The target is the Co-chaperone DjlA N-terminal domain-containing protein from Hyphomicrobiales.

Target sequence: MAGGIIDTIRSMLDRERNVRLVASDPALTAELLLLFRVILADGDVRGEELAMFKRICAEAFGLDPEAMDGVYQYLQDYAYETTDAQSSAVFLEMPLERRKALLDHMIAIAESDHAVDDKELRLIERTADMLGFDLRETRGG

Starting minibinder sequence: MEEEFEREDERFERRGRALKARGRELMDEGFMSPELAKAMYEYLMFLVEYEKFLRRRARARRQ

This is the structural model for those sequences.
């Protein structure tokens, strides 16, 4: 009995902590939304993309990957209330290292055990342009 | 039992493809919209359930 209640309380606290971390950091919120778009860009239904997303959340963002349901709900609410211009402004304020890490994370999700398809590639290219990177060497002729 | 798992997997795959296709359409209409955010949420929650199913199936095969 007591162990089950303690585990339940711990799970609730972990969910609240995750939401607080994301809600207090507009750059993290915007990053998570972009990573979700990479997951949608692939035409196949695969678990590898979710596993990589969860790994990035845990290792790079300090989020508990087993308590993400509140974060997913918050992201839906945030996207409802946020314009493209507001999102772009957040990206312009990010330090260079953070912008590079975001692109690395997008690529890692897209390359989860298969070749990157055209829609994923175009999303990554658009994001790199929005973040201020020069992609001349990755553009075809 | 394996036949039941196979039918359930086909249902998951059909549902997943439909949800993902909806999200891909919405991505062409803008960077982020409430409809796209809802589609993202629904697909991620679907993936959580699909992962649980795949783990159940793998465990059943070992027994």
């Amino acid at each position: 009995m007591a162990g089950g209640i303690i585990d339940t309380i711990r799970s609730m606290l972990d969910r609240e902590r995750n939401v607080r971390l994301v809600a207090s950091d507009p750059a993290l919120t915007a990053e998570l939304l972009l990573l979700f778009r990479v997951i949608l860009a692939d035409g196949d239904v695969r678990g590898e993309e979710l596993a990589m997303f969860k790994r990035i959340c845990a290792e790079a963002f300090g989020l508990d990957p087993e308590a993400m349901d509140g974060v997913y709900q918050y992201l839906q609410d945030y996207a409802y209330e946020t314009t493209d211009a507001q999102s772009s402004a957040v990206f312009l304020e990010m330090p260079l290292e953070r912008r590079k890490a975001l692109l690395d994370h997008m690529i890692a999700i897209a390359e989860s055990d298969h070749a990157v398809d055209d829609k994923e590639l175009r999303l990554i290219e658009r994001t790199a342009d929005m973040l201020g990177f020069d992609l001349r060497e990755t553009r075809g002729g | 039992m394996e036949e039941e798992f196979e039918r359930e997997d086909e249902r998951f795959e059909r549902r997943g493809r439909a949800l993902k296709a909806r999200g891909r359409e919405l991505m062409d209409e803008g960077f982020m919209s409430p409809e796209l955010a809802k589609a993202m949420y629904e697909y991620l929650m679907f993936l959580v359930e699909y992962e649980k199913f795949l783990r159940r199936r793998a465990r059943a095969r070992r027994q």

Every structure and outcome below is a computer prediction, and none has been confirmed by experiment.

The first candidate makes the replacements M32E, Y50Q and E51K in the starting binder, the initial baseline. M32 touches the target's L33 and D84, Y50 rests against its V45, and E51 forms a salt bridge with its K54. Predicted binding is much weaker. The binder cannot be placed reliably, but a lysine facing target K54 plausibly turns attraction into repulsion.

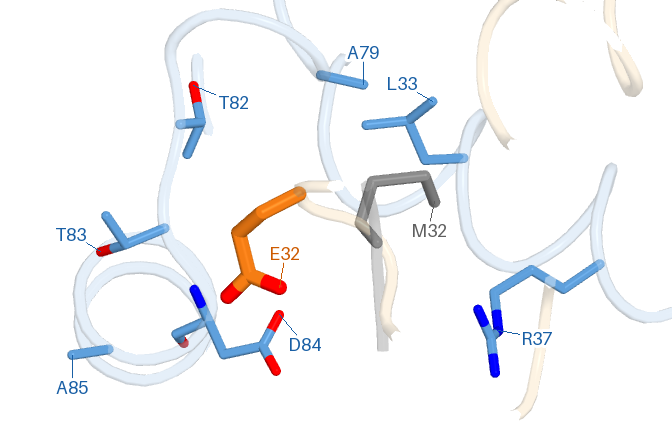
M32E is overlaid on the earlier pose near target L33, R37 and D84, with the old side chain gray, the new one orange and target residues blue. Dashes in these pictures mark polar contacts in a single prediction; only those that persist from model to model count as bonds in the text.

Next come K20I, M32G and M40F. K20 pairs with target E49 and hydrogen bonds to the target backbone at I39, D42 and D44. Both methionines touch target L33, and M40 also meets its F36 and L40. Predicted binding weakens, leaving the arrangement uncertain. One likely cost is that isoleucine cannot reproduce lysine's polar bonds.

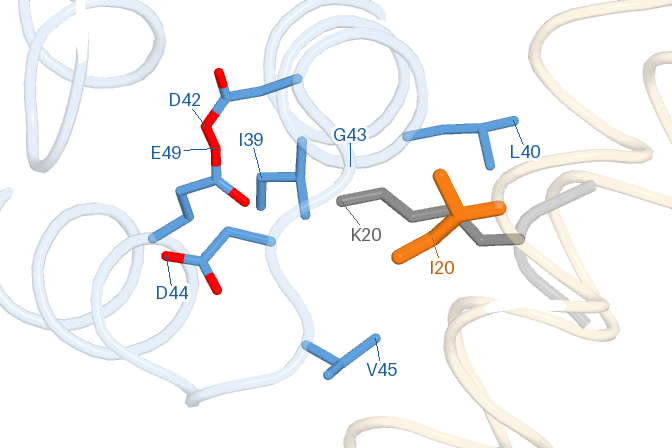
K20I is shown with target I39, D42, D44 and E49.

Another candidate combines E13Q, A37G and E42I. E13 grazes target V45, A37 lies against target A79, and E42 has no lasting contact. Predicted binding is stronger, and all three replacements enter the baseline. Q13 now hydrogen bonds to the backbone of target V45, which may outweigh G37's fainter contact and a lost bond between binder R24 and target A41.

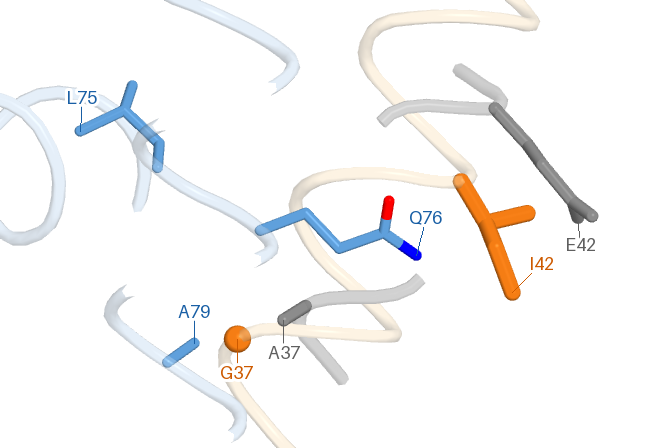
A37G and E42I appear with target L75, Q76 and A79.

Y43H and L44E alter the binder's second helix. Y43 touches target F36, I39 and L40 and hydrogen bonds to its E49, while L44 meets target F36 and Y72. The result is much weaker predicted binding. H43 retains only target L40, and E44 puts a charge against the same aromatic rings, where shedding water is probably costly.

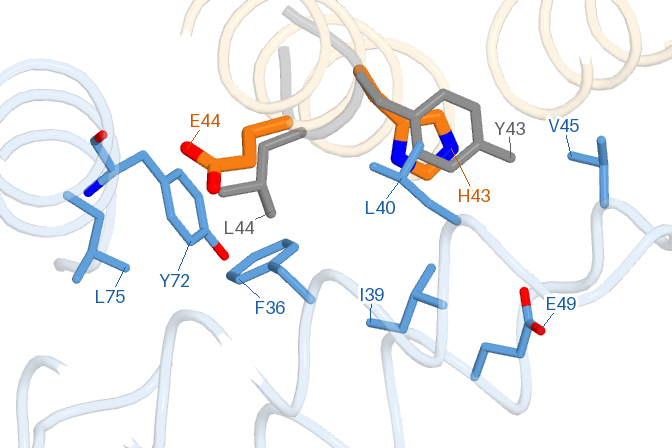
Y43H and L44E are drawn with target F36, L40, E49 and Y72.

M45A, L47K and L54I follow. M45 contacts target Y72, L47 target F36 and L50, and L54 target G47. Binding is predicted to be weaker. K47 gains a hydrogen bond to the backbone of target V45 but leaves target F36, while A45 and I54 make no stable contact. The new bond apparently does not repay the lost packing.

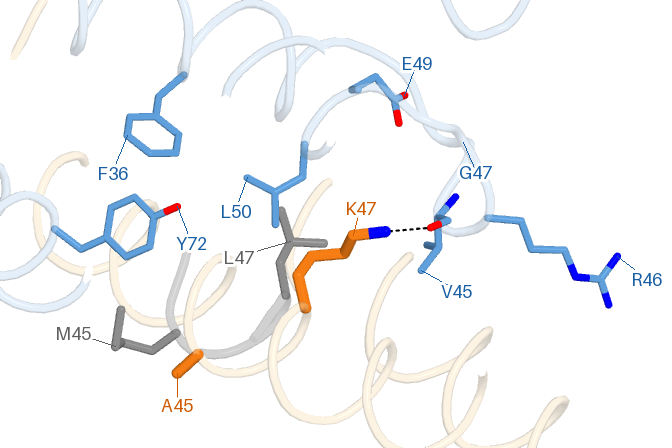
L47K and M45A are shown with target F36, V45, L50 and Y72.

The next replacements are P34I, Y43W and Y50E. P34 leans on target Y80, Y43 links target F36, I39, L40 and E49, and Y50 covers target V45 and G47. Predicted binding is far weaker, and no dependable pose emerges. Tryptophan lacks the tyrosine hydroxyl and may crowd its site, though either accompanying change could also matter.

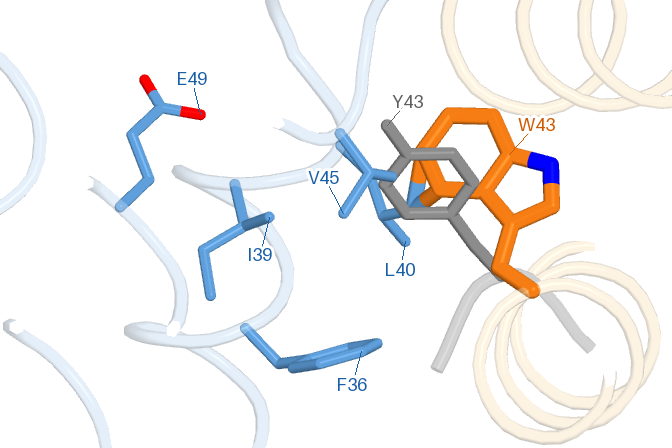
Y43W appears among target F36, I39, L40 and E49.

R24S, M40Y and Y50Q change residues that touch, respectively, the target's A41, its L33 and F36, and its V45 and G47. This candidate has much weaker predicted binding. Its contacts cannot be read with confidence, but a rigid tyrosine may fit poorly where flexible methionine lay, as may the earlier phenylalanine.

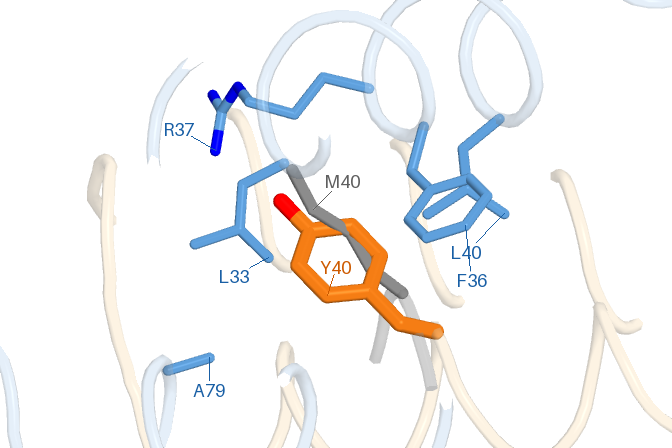
M40Y is drawn beside target L33, F36, R37 and L40.

Then come P34N, L36V and E51I. P34 meets target Y80, L36 brushes target R37 and L40, and E51 touches target L50 while pairing with its K54. Predicted binding weakens sharply. V36 and I51 both make contacts, but the salt bridge is gone and N34 only skims the target. The binder's F31 and M32 also lose some contacts, so a disturbed loop may contribute.

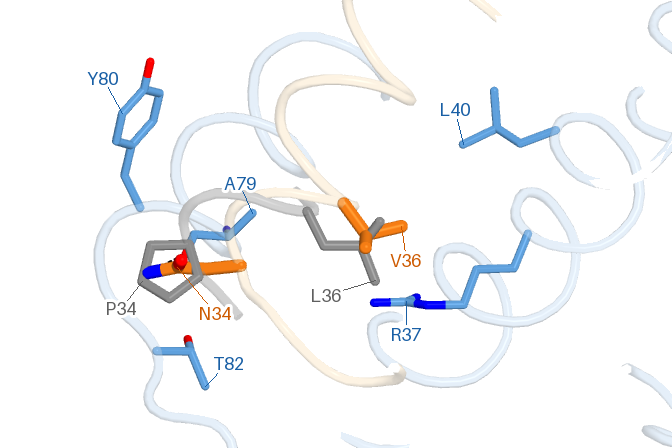
P34N and L36V are shown with target R37, L40, Y80 and T82.

K20E, M27S and L54M span both helices. K20 engages target E49 and the backbone around target D42, M27 lies on target R37, L40 and A41, and L54 touches target G47. Predicted binding is much weaker, with no trustworthy placement. Glutamate is probably repelled by the oxygens that welcome lysine, and serine offers little of methionine's nonpolar surface.

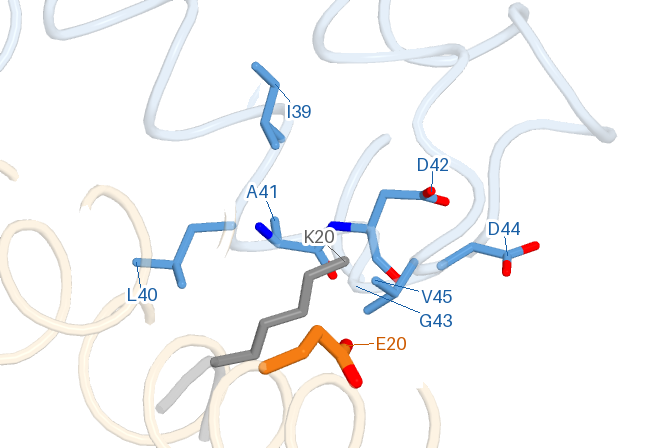
K20E appears with target I39, L40, D42 and D44.

A further candidate pairs K20E with R24K, changing the partner of target E49 and an arginine resting on target A41. Again predicted binding is far weaker and the pose unresolved. Because R24K preserves its charge, the reversal at binder position 20 is the likelier cause, although it is not tested alone.

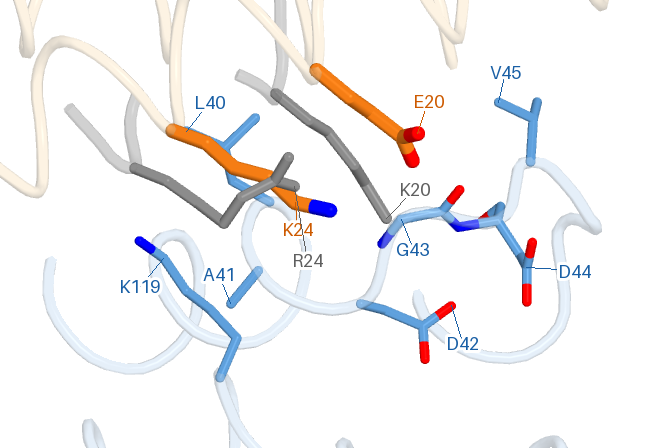
K20E and R24K are drawn with target A41, D42, D44 and K119.

K20A, F31L and F46V come next. K20 holds its polar network, and F46 touches target V45. In the binder's loop, F31 nestles against target L34, F91 and M130, its backbone bonding to target R37 and D84. Much weaker predicted binding follows. A20 makes no polar bonds, L31 loses target L34 and D84, and V46 keeps its contact, which points toward the first two replacements.

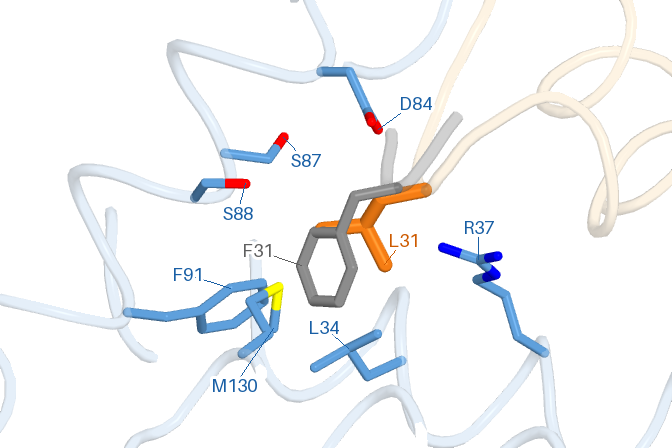
F31L is shown among target L34, R37, D84, F91 and M130.

Q13S, K20M and L44K replace residues that engage the target's V45, its pocket around E49, and its F36 and Y72, respectively. Binding is predicted to be far weaker, and the binder's position is unclear. Methionine has roughly lysine's reach without its charge, while K44 would bring a charge to an aromatic patch, so both are plausible mismatches.

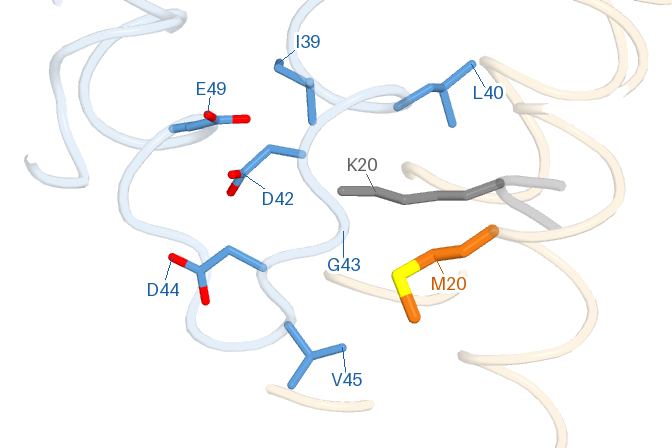
K20M appears beside target I39, D42, D44 and E49.

R17K and K20G sit a turn apart on the first helix. R17 lightly contacts target G43 and V45, and K20 bonds to target E49 and the nearby backbone. Predicted binding is weaker. K17 stays marginal, G20 only grazes target L40, and binder Y43 loses its bond to target E49. New bonds from binder R24 to the backbone of target L40 and D42 may partly compensate.

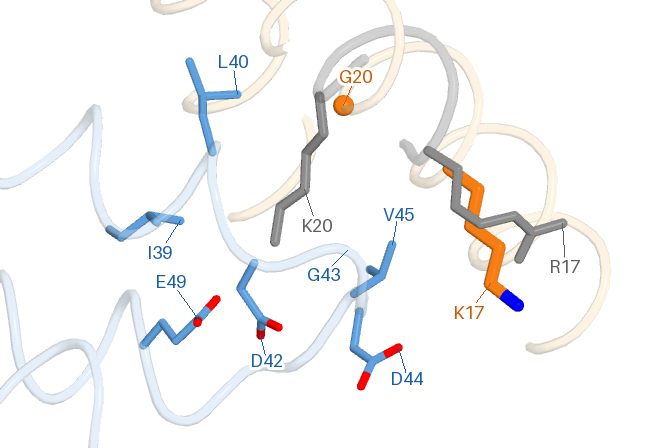
K20G and R17K are drawn with target L40, G43, V45 and E49.

Another combination is K20Y, P34M and V48L. K20 occupies its polar pocket, P34 touches target Y80, and V48 skims target L50 and Y72. Predicted binding comes out much weaker. There are no reliable contacts to explain why, but losing the lysine's charge is again a reasonable suspect.

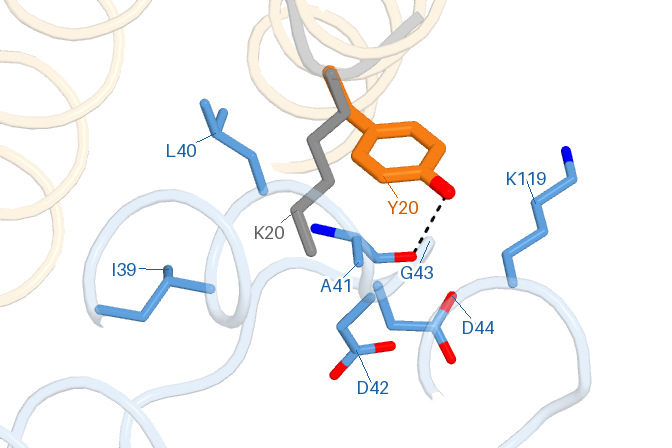
K20Y is shown with target I39, L40, D42 and D44.

G37I and R55E both fall in the second helix. G37 hardly reaches target A79, and R55 sits near the similarly charged target K54. Predicted binding is stronger, and both join the baseline. I37 contacts target L33, Y78 and A79, and the backbone of binder M32 switches its bond from target D84 to S87. E55 has no steady partner, so added packing, relief of repulsion or both may explain the gain.

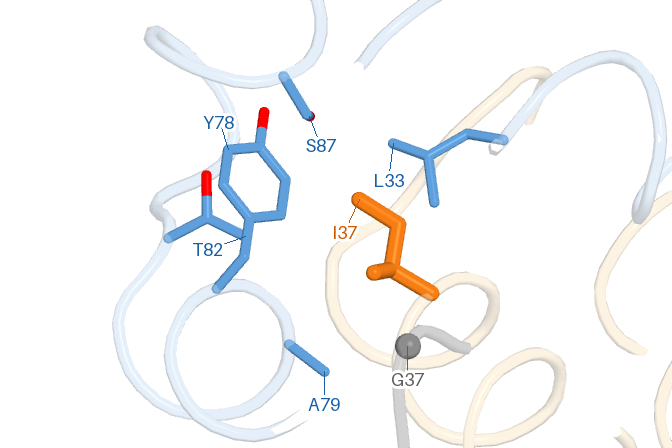
G37I appears with target L33, Y78, A79 and T82.

R17V, G23V and P34H are applied to this baseline. R17 brushes target G43 and V45, G23 brushes target L40, and P34 now rests on target T83 and D84. Predicted binding strengthens, and all three are kept. The valines make little or no contact, while the backbone of H34 bonds to target D84. Binder M27 and G30 gain backbone bonds to target R37, though binder Q13 and K20 each lose a hydrogen bond. A better seated loop may be responsible, but no single replacement can be credited.

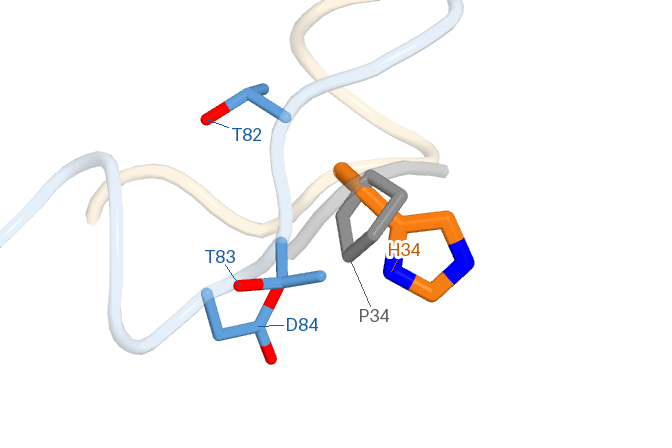
P34H is drawn beside target T82, T83 and D84.

This candidate is the best overall, with much stronger predicted binding than the starting binder, from which it differs by E13Q, R17V, G23V, P34H, A37I, E42I and R55E.

Final sequence: MEEEFEREDERFQRRGVALKARVRELMDEGFMSHELIKAMYIYLMFLVEYEKFLERRARARRQ

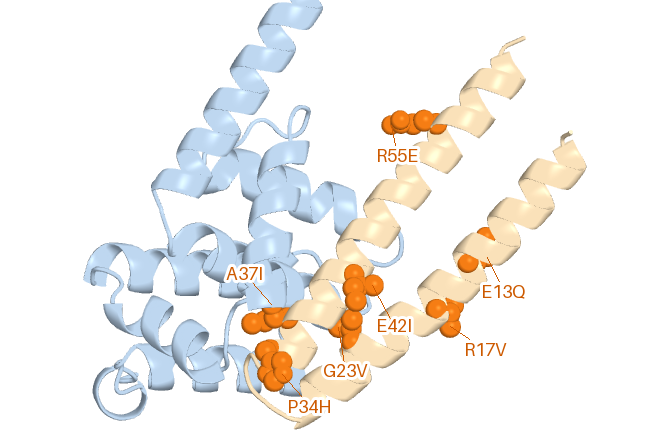
The final complex shows the target in pale blue and the binder in pale orange, with side chains that differ from the start as orange spheres.

The predictions favor a binder with a broad nonpolar face. Its M40, Y43, L44 and L47 surround target F36, its I37 and Y41 cover the region around target A79, and its M27 lies against target R37 and A41. In the loop, F31 and M32 supply bulky hydrophobic side chains near target L34 and backbone bonds to target R37 and S87. Matched charges frame this face: binder K20 with target E49, binder D28 with target K119, and binder E51 with target K54.

The predictions disfavor giving up K20, since every candidate that does so fares worse, although always alongside other replacements. They also argue against charges at binder positions 44 and 47, aromatic rings at 40, replacing Y43, and positive charge near target K54. Binder positions 34 and 37 leave room for change, with histidine and isoleucine in the best predicted combination, though the other replacements tried at 34 all occur in candidates with much weaker predicted binding.